# Reading a nanobody interface on a Bys1 family protein

The starting design is a 125-residue nanobody (VHH) set against a Bys1 family protein from Paracoccidioides brasiliensis. Every structure and binding effect here comes from computation rather than measurement.

Target sequence: MRFSPLLLGALAALTPAAQAVGNAIVINKCTFPAFLNSVGSQIGPEKYLAPNGGRYSEPFRRDPQSGGIALKITRESGGLVKGAPQTIYAYNLNNNLIWYDLSNVFGNPFEPKALRLSPSDTRCPTIFWPNGVPPAGSQTRNCQPNSDVILTLCA

Starting nanobody: QVQLVESGGGLVQAGGSLRLSCAASGRDFRYYVIGWFRQAPGKEREFVAAINLLFGNTYYADSVKGRFTISRDNAKNTVYLQMNSLKPEDTAVYYCAAALIGGVTISKAESYSYWGQGTQVTVSS

Co-folded model of the target and the binder:
Amino acid sequence: MRFSPLLLGALAALTPAAQAVGNAIVINKCTFPAFLNSVGSQIGPEKYLAPNGGRYSEPFRRDPQSGGIALKITRESGGLVKGAPQTIYAYNLNNNLIWYDLSNVFGNPFEPKALRLSPSDTRCPTIFWPNGVPPAGSQTRNCQPNSDVILTLCA
Amino acid sequence: QVQLVESGGGLVQAGGSLRLSCAASGRDFRYYVIGWFRQAPGKEREFVAAINLLFGNTYYADSVKGRFTISRDNAKNTVYLQMNSLKPEDTAVYYCAAALIGGVTISKAESYSYWGQGTQVTVSS
């Protein structure tokens, strides 16, 4: 008989490595819609985040030409192209870590609502803006890369 | 609105070194990719090196890898290009450029929204 336990052991050893990264997640808990583009070296299609729980998710990804991914979020359709105020959830897979950052440009689109950027791994730091406005200091943190990192709008 | 000013260009012998500086003014400089491009007479602008100021990643054209080093001083809002082992083919006007993170193809000049005036580098044999 040529079947052996070795085939089972080899398959089991490879499976955990294929699931080494978590997801970037955005949840819209606001009573108004939001609009999201996932942007690396290319601008991804606009995604609608419905009021009261609209959700976007993508696995963490590399873009070797851009150095990181920005999830750019506005309060109006076409806002990215029009230069509307944006909240940006940026992430980068680097050195077996997931780096994440929260910033605003062109205004504070969610002011005065809270923003929370939290890894699912509770050992990793949360970024919390109680009024949707960036505080002083660095808003960049890291976590082990198989954690999800979840931005909640109107947290 | 980012304003960029290059400095440090000049005349240098082959095998020599120069350090270029790109001083930035304006808001939220940390959220930008800073790229160096160069243009020789009669040629298109070519990518040299870039740094993502938010996450610290660096990028180099193959022609300069191992000879040039991009770095930054966040306290001074300045990006540096250290150019070692210079060759006559490195002769060009060097420009720094800035693009907001996301929507940037690092090696494509058309991805960058803000440009400095350029600084001449001349490498003599």

Numbering runs sequentially along each chain, not by an antibody scheme. Target residues are labelled as such, and all others belong to the nanobody.

In CDR1, Y31 rests on target S103. In CDR2, L54 meets target D101, and F55 lies across the target's strands at A90, Y91, N92, W99, D101 and T140. In CDR3, L100 contacts target V105 and I106 contacts target S66, while backbone hydrogen bonds join I101 and G102 to target K72, G103 to target G40, and I106 to target Q65.

Each variant is built on and compared with the reference, the best design so far.

## CDR2 and CDR3 at the target's strands

Y59I+I101K is a poorer predicted binder than the starting design. In the reference, Y59 of CDR2 only grazes target S66 and G67, and I101 bonds to target K72 through its backbone. The variant cannot be placed with confidence. A lysine near target K72 could be repelled, but either edit may be responsible.

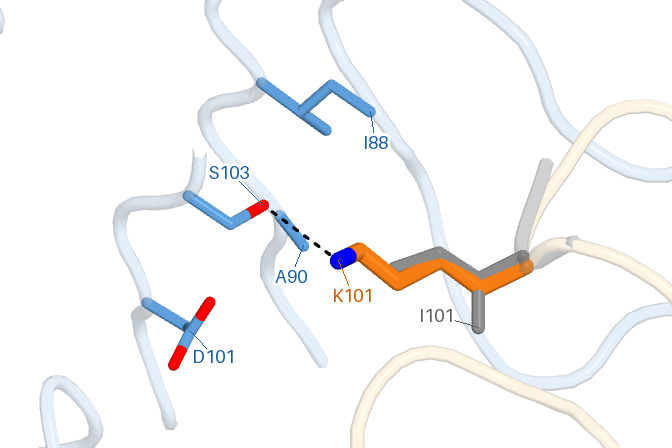
I101K beside target I88, A90, D101 and S103, with the old side chain gray, the new one orange and target residues blue. In every panel, a dashed line is a polar contact in that particular model; the discussion ignores those that don't recur across predictions.

F55Y is far inferior by the score. The phenylalanine covers the patch around target A90 and W99, whereas the tyrosine variant has no reliable pose. The only addition is a hydroxyl, which suggests that the site lacks room or a partner for it.

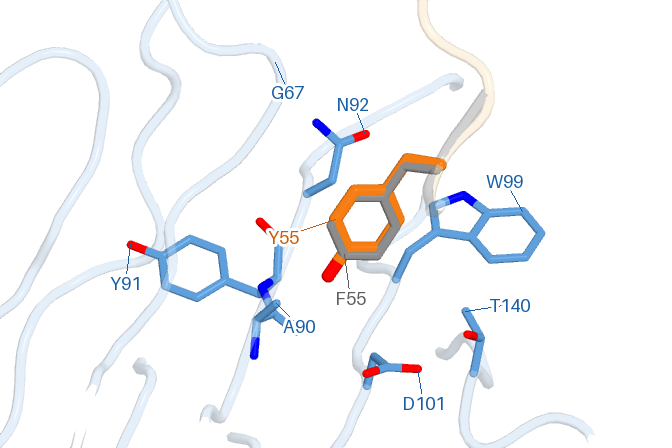
F55Y laid onto the earlier design's pose, among target A90, Y91, N92 and W99.

I101Y+I106L gives a better predicted binder and becomes the reference. Where isoleucine offered a backbone bond, Y101 lies against target G68, I69, A70 and A90 and hydrogen-bonds to the backbone of target I69 and Y91. Small residues like these can leave a shelf for a ring. L106 keeps its backbone bond and now packs against target Q65 as well as S66, so both edits may contribute.

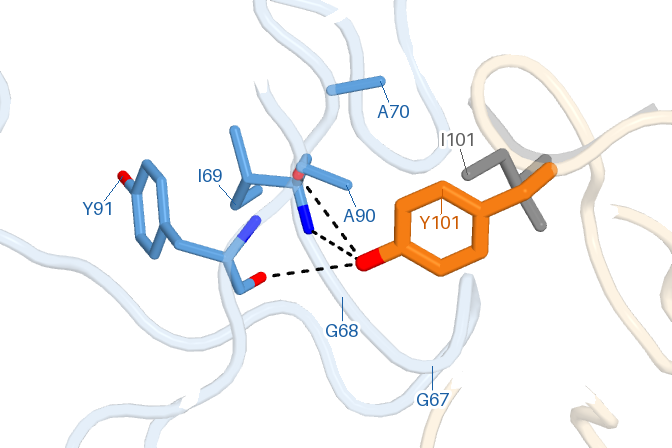
I101Y with target G68, I69, A70, A90 and Y91.

With Y101R+G103I, the design is a much poorer predicted binder. No dependable pose remains to replace the ring's contacts or the backbone bond from G103 to target G40. Charge on a largely nonpolar shelf and bulk in place of glycine are both plausible causes.

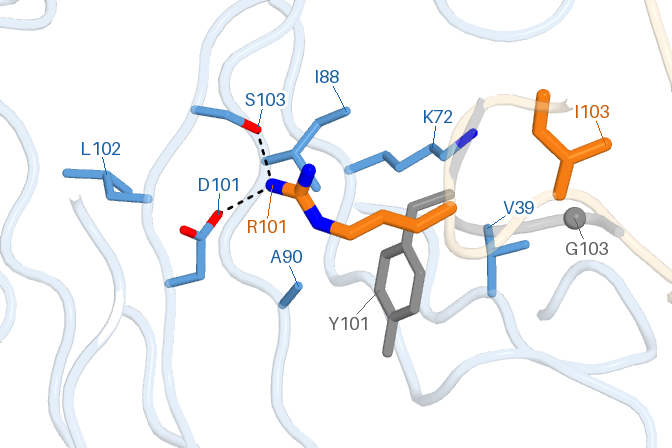
Y101R+G103I near target V39, K72, I88 and A90.

N52S+Y101V also falls far below the reference by the score. In CDR2, S52 preserves the asparagine's hydrogen bond to target G67 and packs there too. V101, however, only skims the surface that tyrosine covered, and F55 loses target D101 and T140. The missing ring is the likelier cause, though it is not isolated.

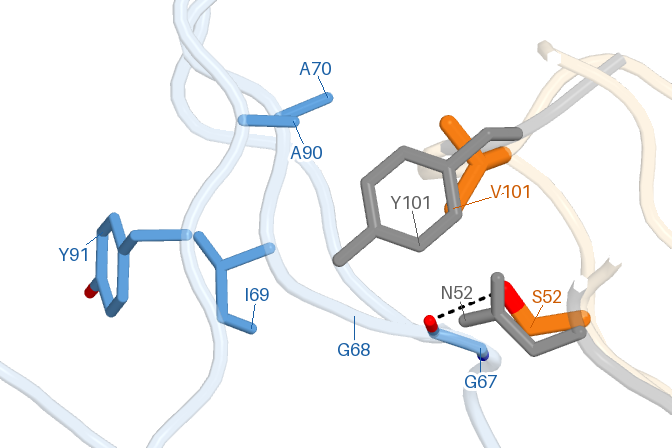
N52S+Y101V with target G67, G68, I69, A70 and A90.

## CDR1 and CDR2 near target D101

Y31H+L54I is superior by the score, and both edits carry forward. H31 gives up the tyrosine's contact with target S103 and merely brushes target V105. I54 sits on target D101 as leucine did, and Y59 gains a hydrogen bond to the backbone of target G67. These contacts do not clearly explain the gain.

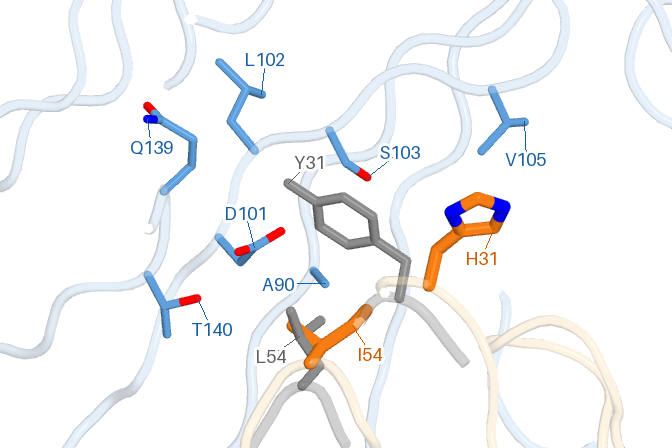
Y31H+L54I with target D101, S103, V105 and T140.

## CDR3 along the target's G40–S41 loop

G102Q+G103Y makes a poorer predicted binder. Q102 loses the backbone bond to target K72. Y103 leans on target G40, but its backbone bond moves to target S41, and Y101 lets go of target G68 and I69. Replacing both glycines seems to shift the loop.

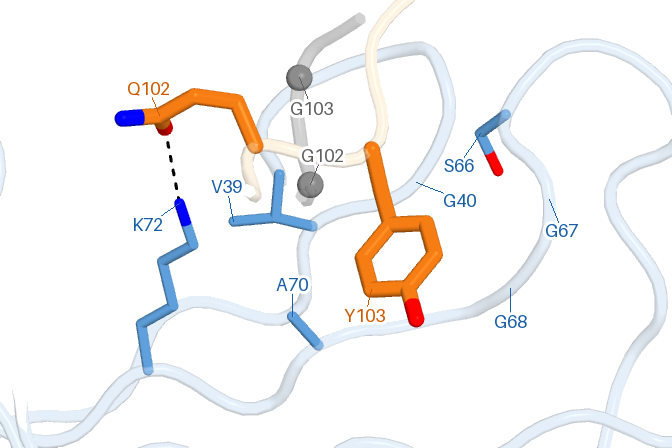
G102Q+G103Y with target V39, G40 and K72.

G103A alone is inferior by the score. Alanine retains the bond to target G40 and adds contact with target I43, yet G102 loses its bond to target K72. Glycine permits backbone shapes that other residues resist, which may explain why even a methyl group is costly here.

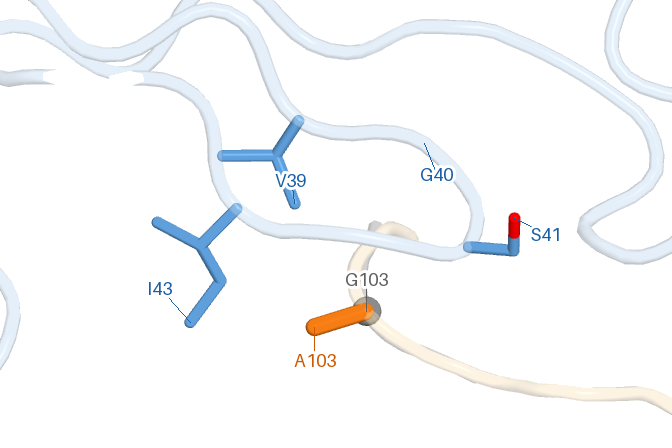
G103A beside target V39, G40, S41 and I43.

T105I yields a better predicted binder and is kept. Threonine hardly reaches target S41 and Q65, while isoleucine settles against target S41. The larger, nonpolar side chain probably fills space that was left open.

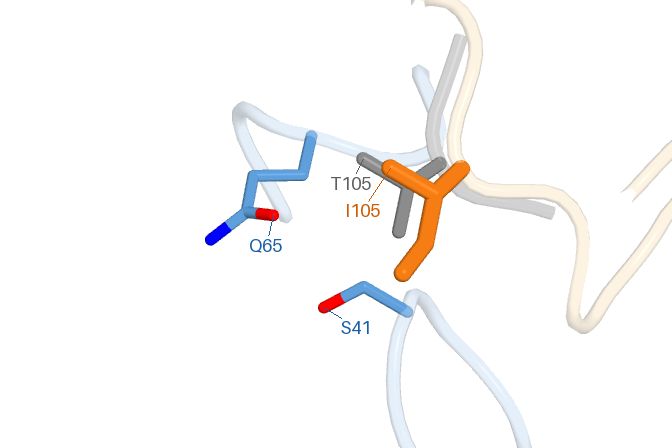
T105I with target S41 and Q65.

## CDR2 around target W99 and G67

By the score, F55W is inferior to the reference. Tryptophan still covers target A90, Y91, N92, W99 and T140, but loses the phenylalanine's contacts with target Y100 and D101. Y59 also loses its bond to target G67. Together with the tyrosine result, this suggests a site closely matched to a plain phenyl ring.

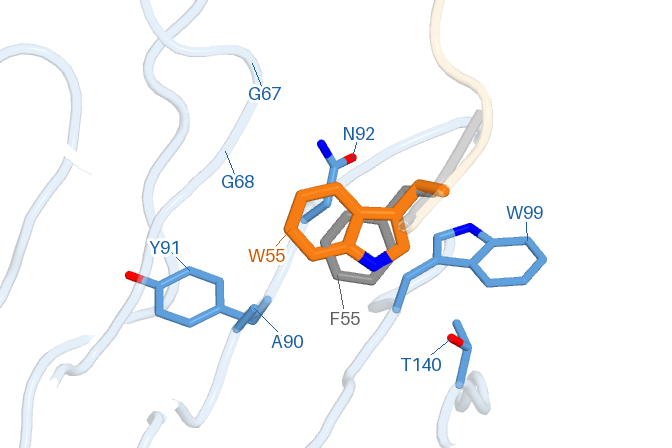
F55W among target A90, Y91, N92, W99 and T140.

N52I is a better predicted binder and takes over as the reference. The asparagine has only a faint contact with target G67 by this stage, and isoleucine packs against it, presumably because glycine leaves the backbone open to close approach.

The neighbouring bonds rearrange too. R30 in CDR1 trades a hydrogen bond to target G137 for a salt bridge with target D101, and the I54 backbone bonds to target T140. N57 switches its bond from target N92 to target G67, while Y59 loses its own bond there. Part of the benefit may therefore be indirect.

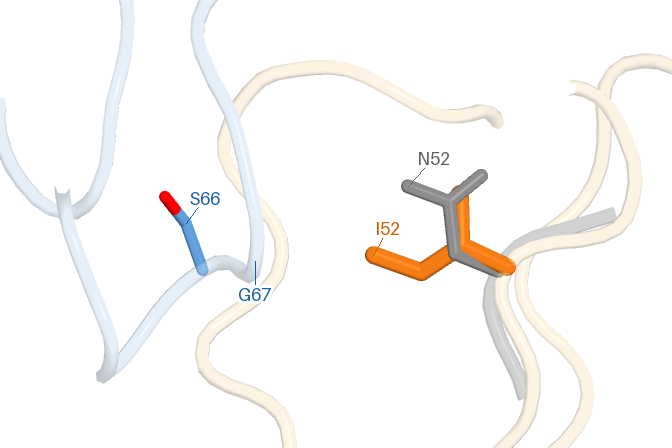
N52I next to target S66 and G67.

## CDR3 beside target Q65 and S66

The pair I105R+L106N is a poorer predicted binder. R105 still contacts target S41. N106 keeps the backbone bond to target Q65 and adds hydrogen bonds to target Q65 and S66, but stops packing on the former. H31 and Y101 gain contacts, while I54, N57 and Y59 each lose one. Polar groups must shed water to form such bonds, so they may be a poor trade for nonpolar packing.

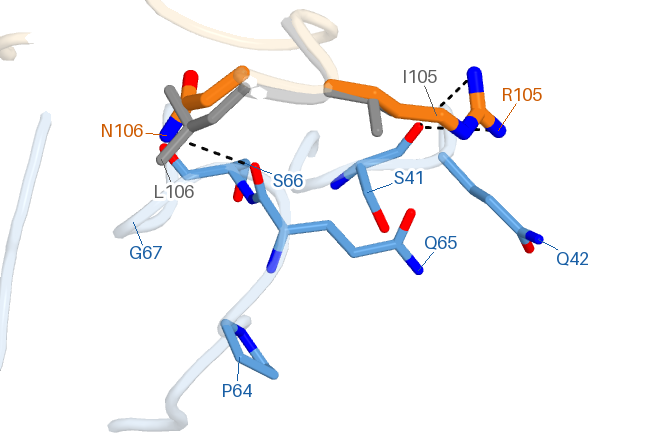
I105R+L106N with target S41, Q65 and S66.

V104H is about level with the reference by the score, so valine stays. Valine scarcely meets target Q65 and S66, whereas histidine packs on target S66 and bonds to its backbone. N57 bonds to target N92 instead of G67, Y101 gains a bond to target K72, and I54 loses its bond to target T140. The gains and losses appear to cancel.

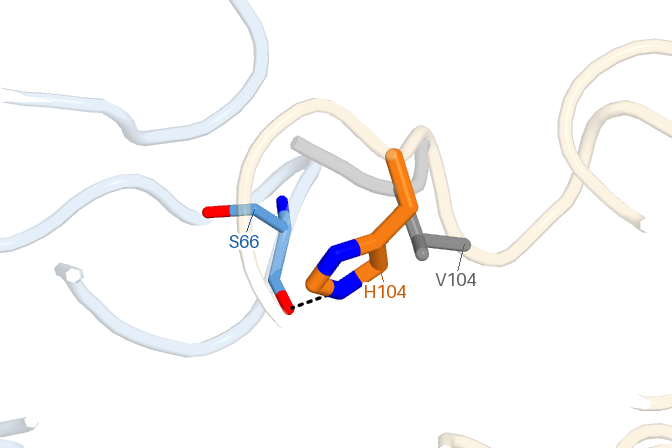
V104H beside target S66.

## The aromatic contacts and their neighbours

N57S+Y101F proves superior by the score, and the reference adopts both edits. S57 gives up the bond to target G67 and only grazes target N94. F101 loses the bond to target I69 but still covers target G68, I69, A70 and A90, while F55 slips off target D101. The tyrosine hydroxyl thus seems dispensable, although the contacts do not show which edit helps, or why.

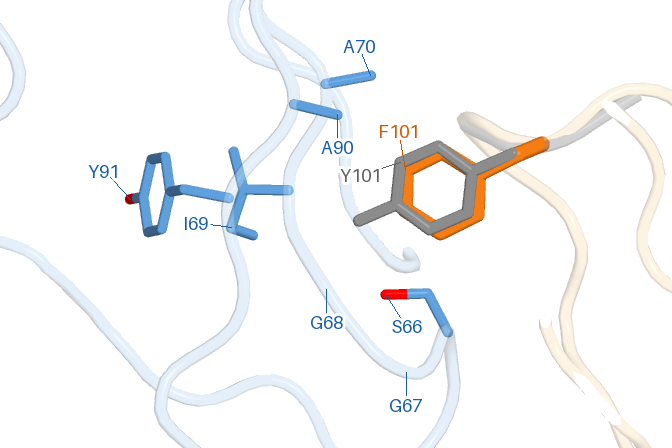
Y101F with target G68, I69, A70 and A90.

R30I+F55W is a far poorer predicted binder. I30 cannot form the salt bridge with target D101 and finds no stable contact. W55 loses target T140, as does the I54 backbone, and Y59 leaves target G67, although L100 gains target V105. Tryptophan was already unfavourable alone, and removing the charge pair probably deepens the loss.

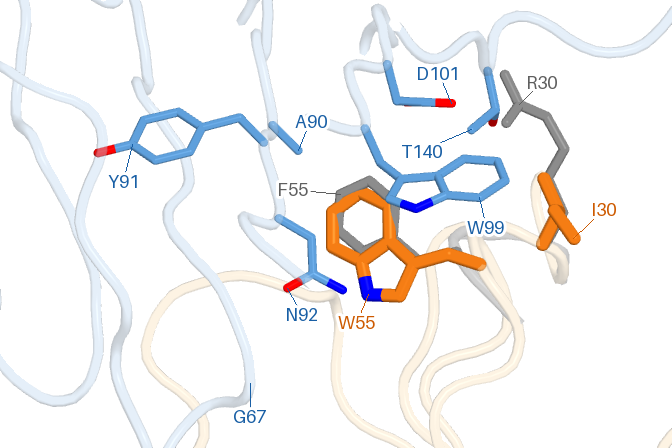
R30I+F55W with target A90, N92, W99, D101 and T140.

F101W+V104S comes out markedly inferior by the score. W101 covers the same target residues as phenylalanine and adds a backbone bond to target K72. S104, like valine, makes only glancing contacts, and I54 loses its bond to target T140. The bulkier ring may strain the fit, but the contacts explain little of so large a drop.

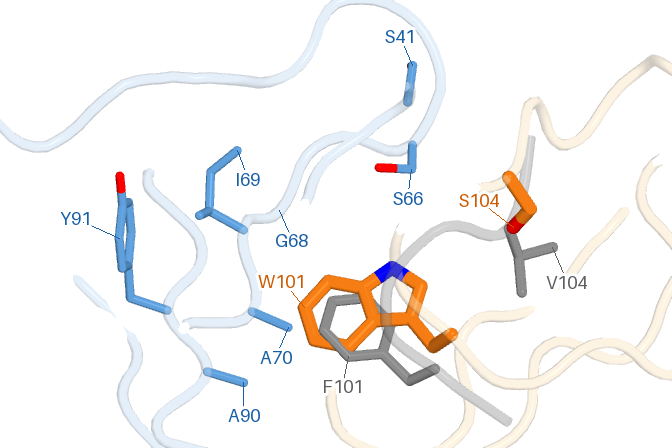
F101W+V104S with target S41, S66, G68, I69, A70 and A90.

L100M is neither a better nor a poorer predicted binder to any clear degree, and leucine is retained. Leucine now rests on target F106, while methionine just brushes target V105. That particular contact seems to count for little.

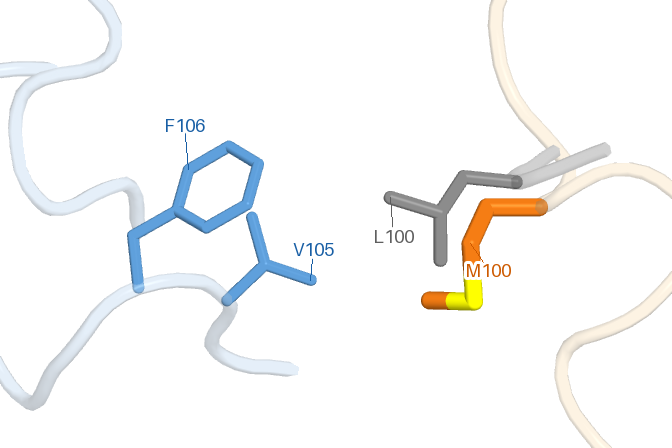
L100M near target V105 and F106.

## What the target asks of a binder

The best design overall carries Y31H+N52I+L54I+N57S+I101F+T105I+I106L. It is a far better predicted binder than the start, with a confidently modelled interface.

Final nanobody: QVQLVESGGGLVQAGGSLRLSCAASGRDFRHYVIGWFRQAPGKEREFVAAIILIFGSTYYADSVKGRFTISRDNAKNTVYLQMNSLKPEDTAVYYCAAALFGGVILSKAESYSYWGQGTQVTVSS

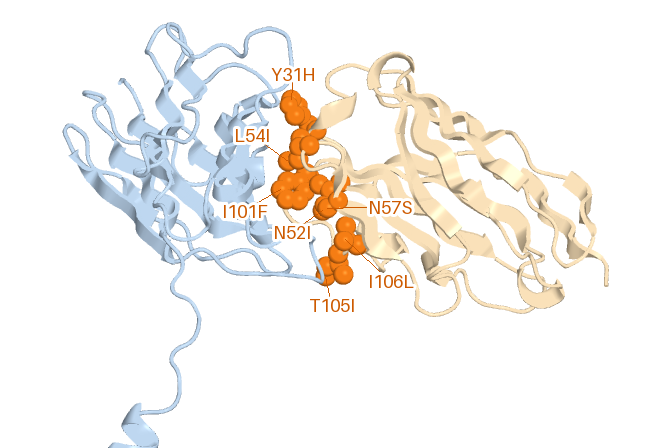
The whole final complex, with the target pale blue, the nanobody pale orange and side chains that differ from the start as orange spheres.

The predictions favor an interface built on two phenyl rings: F55 on the strands around target A90, N92 and W99, and F101 on the shelf from target G68 to A70. Tyrosine also serves at nanobody position 101. Around the rings, they favor aliphatic side chains against the target's loops, with I52 on target G67, I105 on target S41 and L106 on target Q65 and S66. The first two have support from single edits.

They also favor keeping G102 and G103, which likely let CDR3 place its backbone near target K72, and a positive R30 opposite target D101, though of these only G103 is changed alone. Nanobody positions 100 and 104 each tolerate a substitution.

The predictions argue against tyrosine or tryptophan at nanobody position 55 and any side chain at 103. On the weaker evidence of paired edits, they also disfavor charged, small or oversized residues at 101 and polar replacements at 105 and 106. On this surface, a close nonpolar fit appears to matter more than additional hydrogen bonds.